Scientist: The target is single-stranded DNA-binding protein: MNETMVCVVGNVATQPVCRELSTGSSARFRLAVTSRYWDREKNEWTDGHTNFFTVWARRTLAANVASSVSLGDPVVVQGRLKVRTEQRDGQSWASADVDAVAIGHDLSRGTSAFRRTPRGEAPGADRSPSQPEPAWETPPPGERLDPASELRPEPAGVT

The starting design is an 80-residue minibinder: HHSLGWYIRKAAADRRVDRNLRRFKKVVRQFAGTFGQIMKVKGLSGRPSPALPRRFAELFHLWDEAEADHWEAVRALDAV

This is the structural model for those sequences.
């Protein structure tokens, strides 16, 4: 009952990969959360420190993350925070894990296409384990696909 | 209560934890720097140089390895 629930906003820093375990599907990725501050000299927002979280997704969320979220994507993660700290002579370290309850694209940074998960979809329906993450090649899209979406005032066709 | 041999093993296990923690922190720091460079380019819809994605892929795997090695060393120290 004394779990720490958090909502963190950042960018996907590793490609999520879904794996089948005896307890169901699991996926893991790292999330980069960069602070921003206003730079008076340049009259602009400036990036500050970046924190990294390890995000864990289980069961249906794992499969949906692996098929929906890519390296670099802006996301919002809600879940249970676990922090491990280590203090040694002259060294300190902390790692932060989030057991995700919900994950979504940050729509302040772009658009996303939603498809409802079919209720009858069995675990492992298309579950060959993915190979190791591919070589990173391009930034994820921060932009909408072309004119069909951009020319409409909003993506109002959500019904 | 402990033999000289025990103190030697304990000190060696402790040094291993310290070395692995330093390596782990370094890898994470390099990963963070490389990721920041990549994200700056993505904000401009550009493409990073070919060397940058290759280095990033290396750091991706090195992070997992360094973390695993560190926690293995911690467990080994606890077992002494």
């Amino acid at each position: 009952m004394n779990e720490t629930m958090v909502c963190v906003v950042g960018n996907v820093a590793t490609q999520p990969v879904c794996r089948e375990l005896s307890t169901g599907s699991s996926a893991r990725f790292r999330l980069a959360v960069t602070s921003r501050y206003w730079d008076r000299e340049k009259n602009e927002w400036t990036d500050g420190h970046t924190n990294f979280f390890t995000v864990w997704a289980r069961r249906t969320l794992a499969a949906n993350v692996a098929s929906s979220v890519s390296l670099g994507d802006p996301v919002v993660v809600q879940g249970r925070l676990k922090v491990r700290t280590e203090q040694r002579d002259g060294q300190s370290w902390a790692s932060a894990d989030v057991d995700a309850v919900a994950i979504g694209h940050d729509l302040s940074r772009g658009t996303s296409a939603f498809r409802r998960t079919p209720r009858g979809e069995a675990p492992g329906a298309d579950r060959s384990p993915s190979q190791p993450e591919p070589a990173w090649e391009t930034p994820p899209p921060g932009e909408r696909l072309d004119p069909a979406s951009e020319l409409r005032p909003e993506p109002a066709g959500v019904t | 209560h402990h033999s000289l041999g025990w103190y030697i093993r304990k000190a060696a296990a402790d040094r291993r934890v310290d070395r692995n923690l330093r390596r782990f922190k370094k890898v994470v720091r390099q990963f963070a720097g490389t990721f920041g460079q990549i994200m700056k380019v993505k904000g401009l819809s550009g493409r990073p140089s070919p060397a940058l994605p290759r280095r990033f892929a290396e750091l991706f795997h090195l992070w997992d390895e360094a973390e695993a090695d560190h926690w293995e060393a911690v467990r080994a120290l606890d077992a002494v």

Where do they meet?

Colleague: Every structure and outcome we discuss is computed, not measured. Two binder helices lie across a site made mostly of strands. Helix 1 runs from the target's Arg88, past Trp93, to a patch around Phe52 and Ala13. Helix 2 faces the target's Leu71 and Thr14 and a basic stretch of Arg28, Arg30 and Arg84.

Scientist: The binder's Arg75, on helix 2, has no consistent partner on the target. Would R75D make the binder better?

Colleague: Probably, yes. Asp75 forms a salt bridge with the target's Arg84, and the pose shifts. The binder's Glu67 leaves that arginine and hydrogen bonds to the target's Ser95, though near the like-charged Asp97. An acid likely suits this basic surface better than another arginine. This variant becomes the incumbent, the design that further substitutions build on.

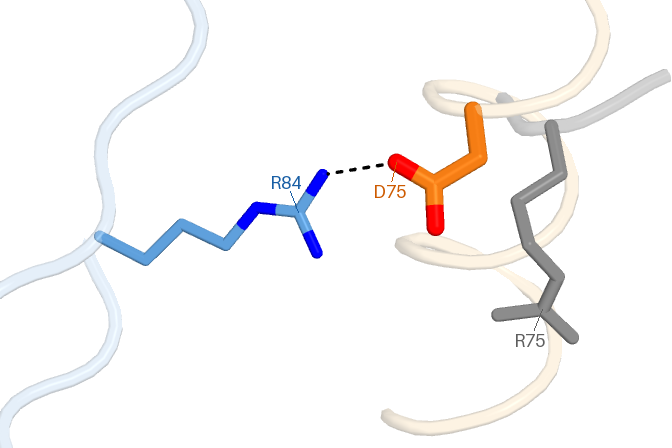
R75D beside the target's Arg84, with the old side chain gray, the new one orange and target residues blue. The close-ups each come from a single predicted structure, whose polar contacts are dashed; the description keeps to bonds found in a majority of the models.

Scientist: Phe24, on binder helix 1, rests against the target's Trp93. What would you expect from F24M?

Colleague: Expect much weaker binding. The variant has no reliable predicted placement, so I can't describe its contacts. Flexible methionine may be a poor replacement for a flat ring against tryptophan. Phe24 stays.

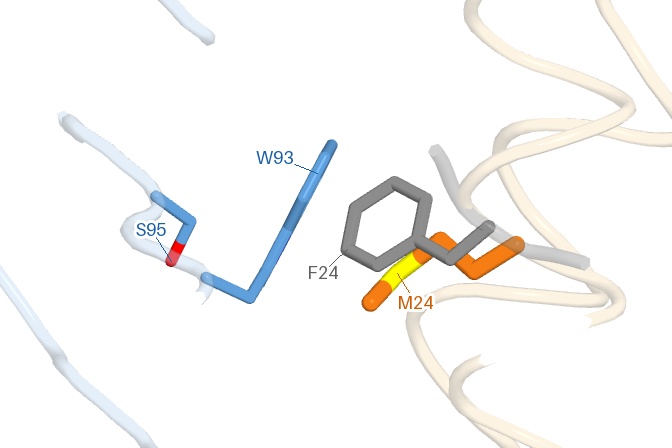
F24M with the target's Trp93 and Ser95.

Scientist: His70, on binder helix 2, only grazes the target's Glu86. Suppose I say H70M would impair recognition. True?

Colleague: Not true; recognition is predicted to improve. Met70 reaches the target's Trp93, and the binder's Glu67 is no longer close to the target's Asp97. Extra nonpolar packing and less repulsion could both help in this setting. H70M joins the incumbent.

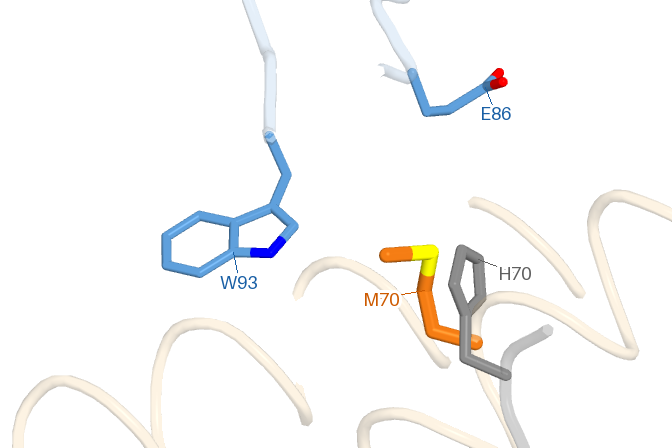
H70M with the target's Glu86 and Trp93.

Scientist: On binder helix 1, Arg22 brushes the target's Gln91 and Val28 sits against its Trp93. Tell me whether R22K+V28N gains or loses affinity.

Colleague: It loses a great deal of predicted affinity, and no dependable complex emerges. I suspect V28N, which puts a polar amide beside an aromatic ring, whereas R22K keeps the charge. The pair can't separate their effects, though, and neither is kept.

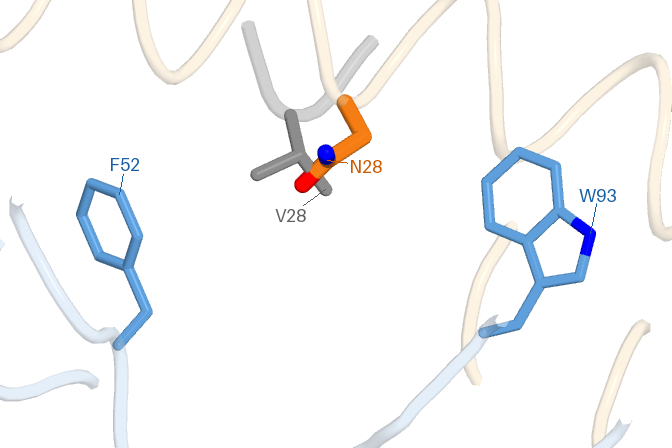
V28N with the target's Phe52 and Trp93.

Scientist: Trp71, on binder helix 2, lies over the target's Arg84, Thr85, Glu86 and Ser95, hydrogen bonding to that serine. Would W71D bind better or worse than the incumbent?

Colleague: Far worse, by prediction, with no trustworthy binding arrangement. An acid might seem attractive near the target's Arg84, but aspartate probably can't replace the broad surface that tryptophan spreads across these strands. Trp71 stays.

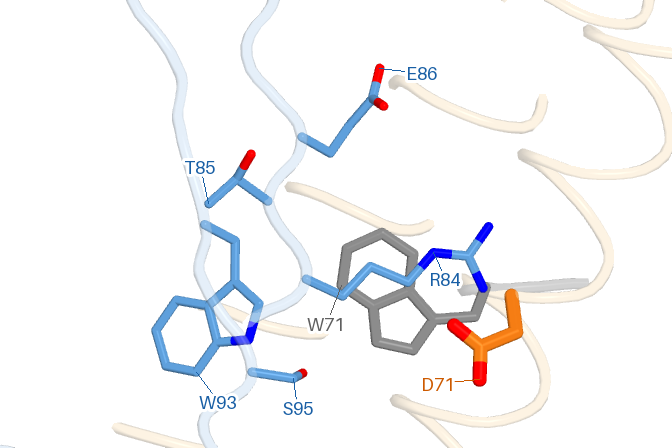
W71D laid onto the earlier design's pose, with the target's Arg84, Thr85, Glu86, Trp93 and Ser95.

Scientist: In the incumbent, Pro48 in the binder's loop touches the target's Leu71 and Gly72. If we make P48Q, do we lose affinity?

Colleague: Yes, predicted affinity falls. Gln48 finds no lasting contact, and a new hydrogen bond from the binder's Lys25 to the target's Gln91 doesn't compensate. Proline may supply both a small nonpolar surface and a stiffer loop, and it is retained.

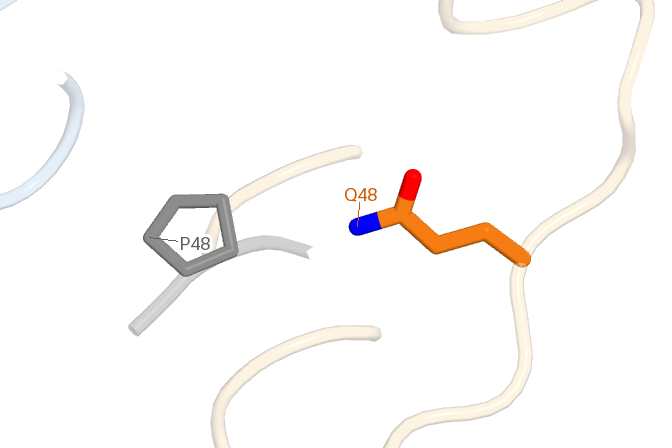
P48Q, with the old binder laid onto the new pose and no target residue near enough to draw.

Scientist: Phe31, on binder helix 1, meets the target's Ala13, Thr14 and Phe52. Would F31V improve the binder?

Colleague: Probably not; it looks far worse. Val31 holds none of those contacts, and among other rearrangements the binder's Ala32 comes away from the target's Phe52. Valine is nonpolar but likely too short to fill this patch, and its branched shape is less suited to a helix. Phe31 stays.

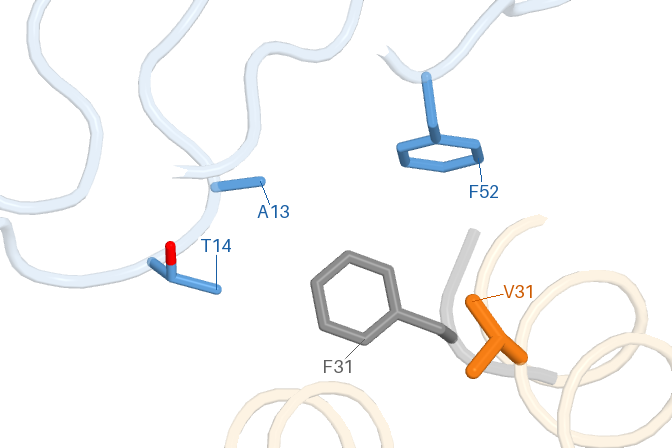
F31V with the target's Ala13, Thr14 and Phe52.

Scientist: Phe35, on binder helix 1, nestles among the target's Val12, Ala13, Ala32 and Leu71. Asp64, on helix 2, forms salt bridges with the target's Arg28 and Arg30. What would you expect from F35I+D64Y?

Colleague: Expect much weaker binding; the prediction offers no credible docking. One substitution shrinks a nonpolar side chain and the other removes a charge paired with arginines. Either or both could be responsible, and the incumbent stands.

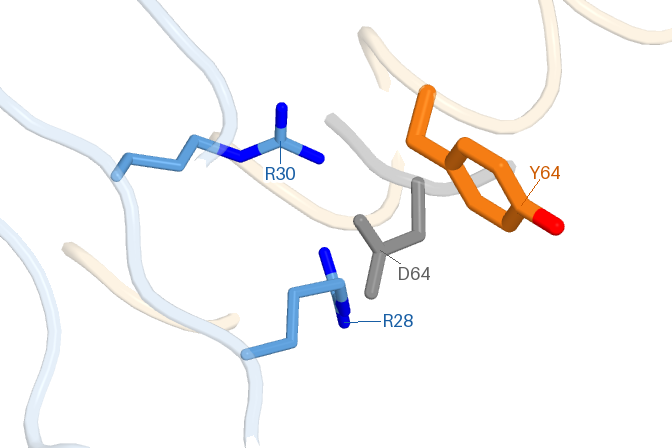
D64Y laid onto the earlier design's pose, with the target's Arg28 and Arg30.

Scientist: Trp63, on binder helix 2, leans on the target's Arg30 and Phe52. Is it true that W63F would impair recognition?

Colleague: True, predicted recognition is badly impaired, and the binder's position becomes uncertain. Being aromatic apparently isn't enough here. Tryptophan's larger ring system may be needed to span both target residues, so Trp63 remains.

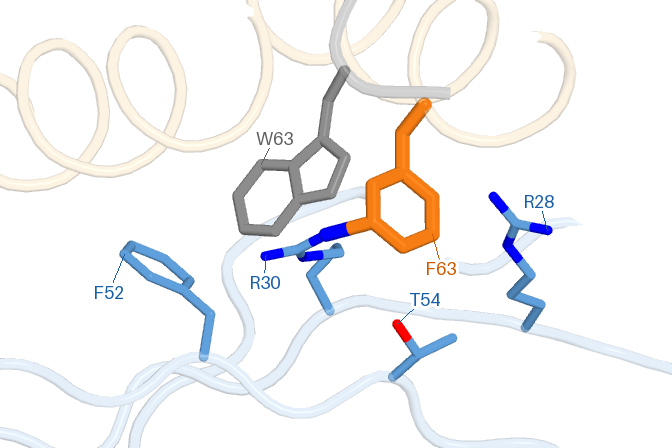
W63F with the target's Arg28, Arg30, Phe52 and Thr54.

Scientist: Phe56, on binder helix 2, contacts the target's Leu71. Does F56H gain or lose affinity?

Colleague: It gains predicted affinity. His56 hydrogen bonds to the backbone of the target's Ala13. The binder's Ile38 now covers the target's Leu71, and the binder's Phe31 reaches the target's Arg30. Histidine likely satisfies a polar backbone group while another residue takes over the packing. F56H is carried forward.

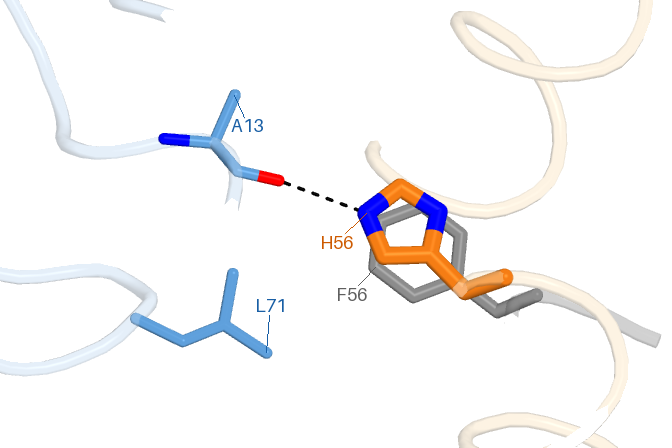
F56H with the target's Ala13 and Leu71.

Scientist: One turn along, the binder's Phe60 lies against the target's Thr14, Arg28 and Arg30. Would F60N bind better or worse than the incumbent?

Colleague: Better, as modelled. Asn60 still touches the target's Thr14 and now hydrogen bonds to its Arg30. A small amide probably matches these polar neighbours better than a phenyl ring. The gain comes even though the binder's Met70 loosens from the target's Trp93. F60N joins the incumbent.

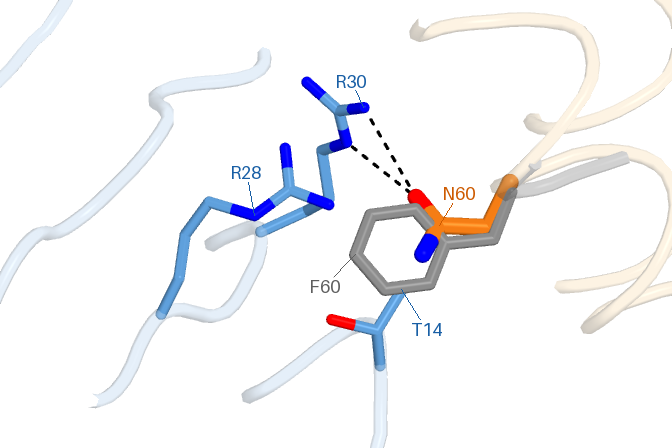
F60N with the target's Thr14, Arg28 and Arg30.

Scientist: The binder's Val28 still meets the target's Trp93, and the binder's Trp71 keeps its strand contacts and its hydrogen bond to the target's Ser95. If we make V28Y+W71F, do we lose affinity?

Colleague: Yes, computed affinity drops. Tyr28 touches the target's Phe52 and Trp93. Phe71 keeps much of the old packing and also reaches Trp93, but loses the target's Thr85 and the hydrogen bond to Ser95. Meanwhile the binder's Lys25 leaves the target's Trp93. The missing hydrogen bond or crowding by tyrosine could be the cause, but neither substitution is isolated. Both are dropped.

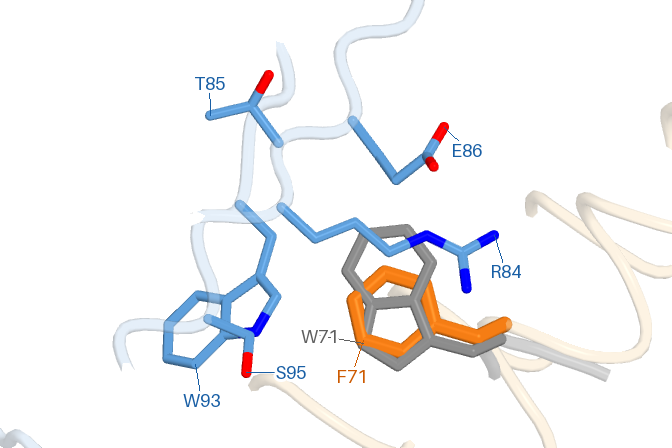
W71F with the target's Arg84, Thr85, Glu86, Trp93 and Ser95.

Scientist: Leu44, on binder helix 1, makes no regular contact with the target. Would L44A make the binder better?

Colleague: Probably not; it looks unchanged. Ala44 doesn't engage the target either, which likely explains why trimming the side chain matters so little. The incumbent keeps Leu44.

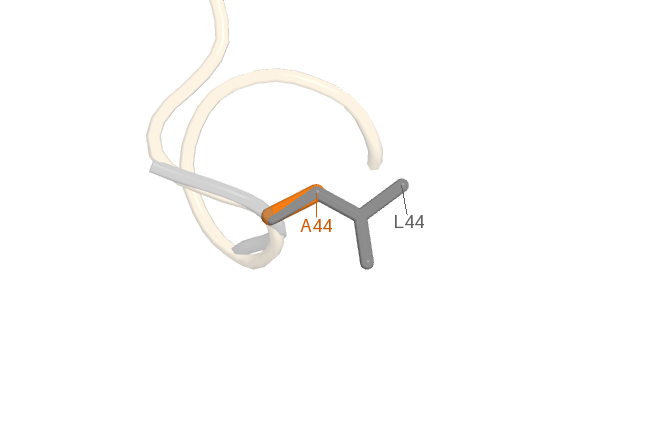
L44A, with no target residue close enough to draw.

Scientist: Gly33, on the same helix, has no stable target partner. What would you expect from G33R?

Colleague: Expect roughly unchanged binding. Arg33 finds no partner and presumably points away from the site. The binder's Val28 picks up a contact with the target's Phe52, without evident benefit. Gly33 stays.

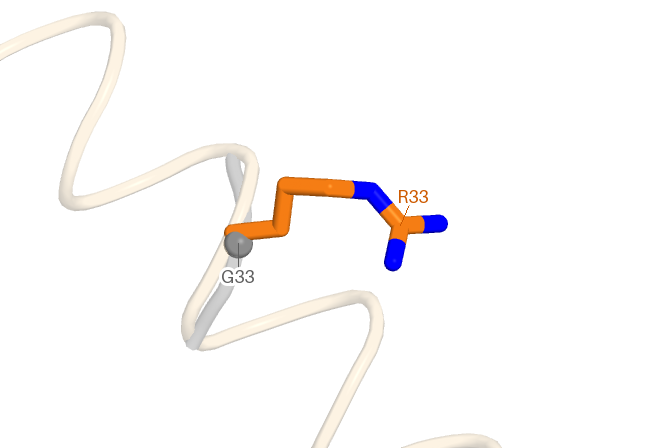
G33R, with no target residue within drawing range.

Scientist: Leu21, on binder helix 1, presses against the target's Trp93. I claim L21P would impair recognition. True?

Colleague: True, and severely, according to the prediction, which leaves no convincing bound arrangement. Proline lacks the backbone amide hydrogen that helices use for bonding, so it probably distorts this one as well as removing leucine's packing. Leu21 stays.

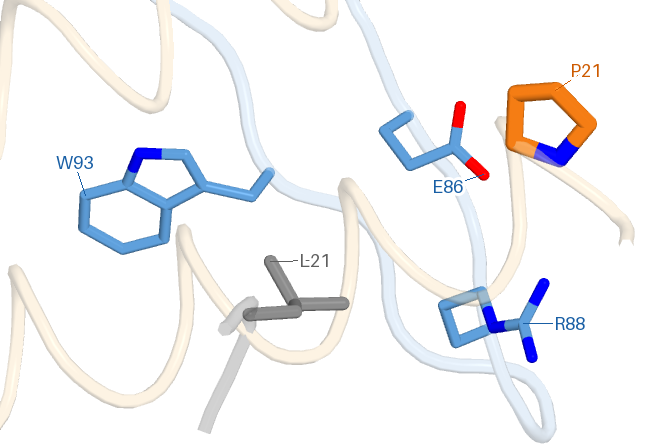
L21P laid onto the earlier design's pose, with the target's Glu86, Arg88 and Trp93.

Scientist: On binder helix 2, Pro53 has no steady partner, and Met70 now only skims the target's Trp93. Tell me whether P53L+M70H gains or loses affinity.

Colleague: It gains predicted affinity. Leu53 lightly touches the target's Leu71, and the restored His70 hydrogen bonds to the target's Glu86, although some contacts disappear elsewhere, including the binder's Val74 against that glutamate. Methionine won earlier, when it packed against the target's Trp93, and with that contact faded histidine may offer more. Removing proline could also steady the helix. Neither can take sole credit, and both are kept.

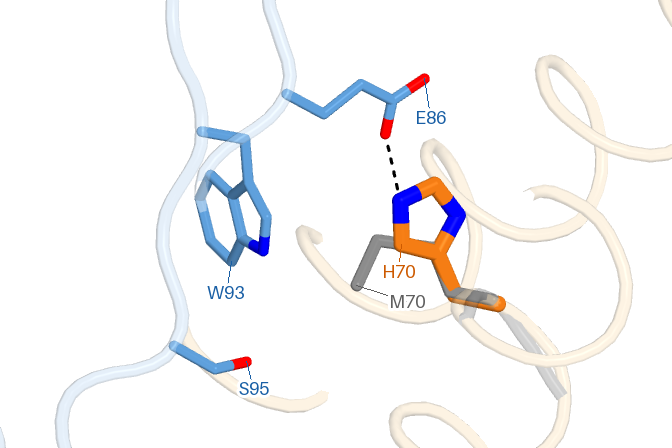
M70H with the target's Glu86, Trp93 and Ser95.

Scientist: Which design ranks best overall?

Colleague: That last variant, which is predicted to bind far better than the start. It carries P53L+F56H+F60N+R75D, with position 70 back at histidine.

Its sequence is: HHSLGWYIRKAAADRRVDRNLRRFKKVVRQFAGTFGQIMKVKGLSGRPSPALLRRHAELNHLWDEAEADHWEAVDALDAV

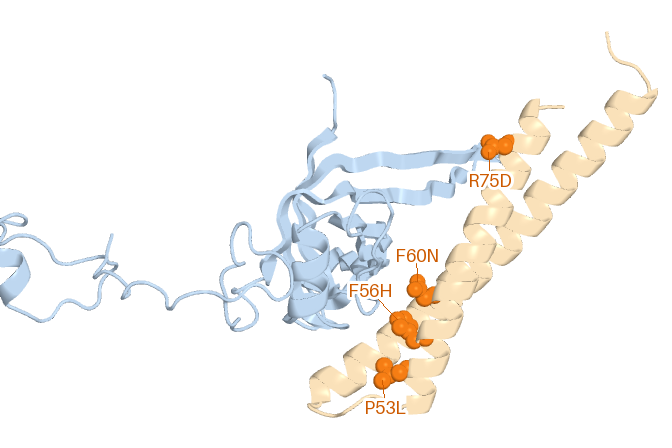
The whole final complex, with the target pale blue, the binder pale orange and the side chains that differ from the start as orange spheres.

Scientist: So what does this target want from a binder?

Colleague: The predictions favor a nonpolar face on helix 1. The binder's Leu21, Phe24 and Val28 gather around the target's Trp93, while the binder's Phe31 and Phe35 cover the patch around the target's Ala13. On helix 2 they favor tryptophan at 63 and 71, and in the loop, proline at 48. The evidence for positions 28 and 35 comes only from contacts and paired substitutions.

Around that core, they favor matched polar groups: histidine at binder position 56 for the target's Ala13 backbone, asparagine at 60 for its Arg30, and aspartate at 75 for its Arg84. The best design also pairs the binder's Asp14 and Asp18 with the target's Arg88, and the binder's Asp64 and Glu67 with the target's Arg28 and Arg30 patch. The preference at position 70 appears to depend on the rest of the design.

They argue against shrinking the binder's aromatics at 24, 31, 63 and 71, or putting proline in the middle of helix 1. The substitutions at 33 and 44, which make no lasting contact, offer no predicted gain.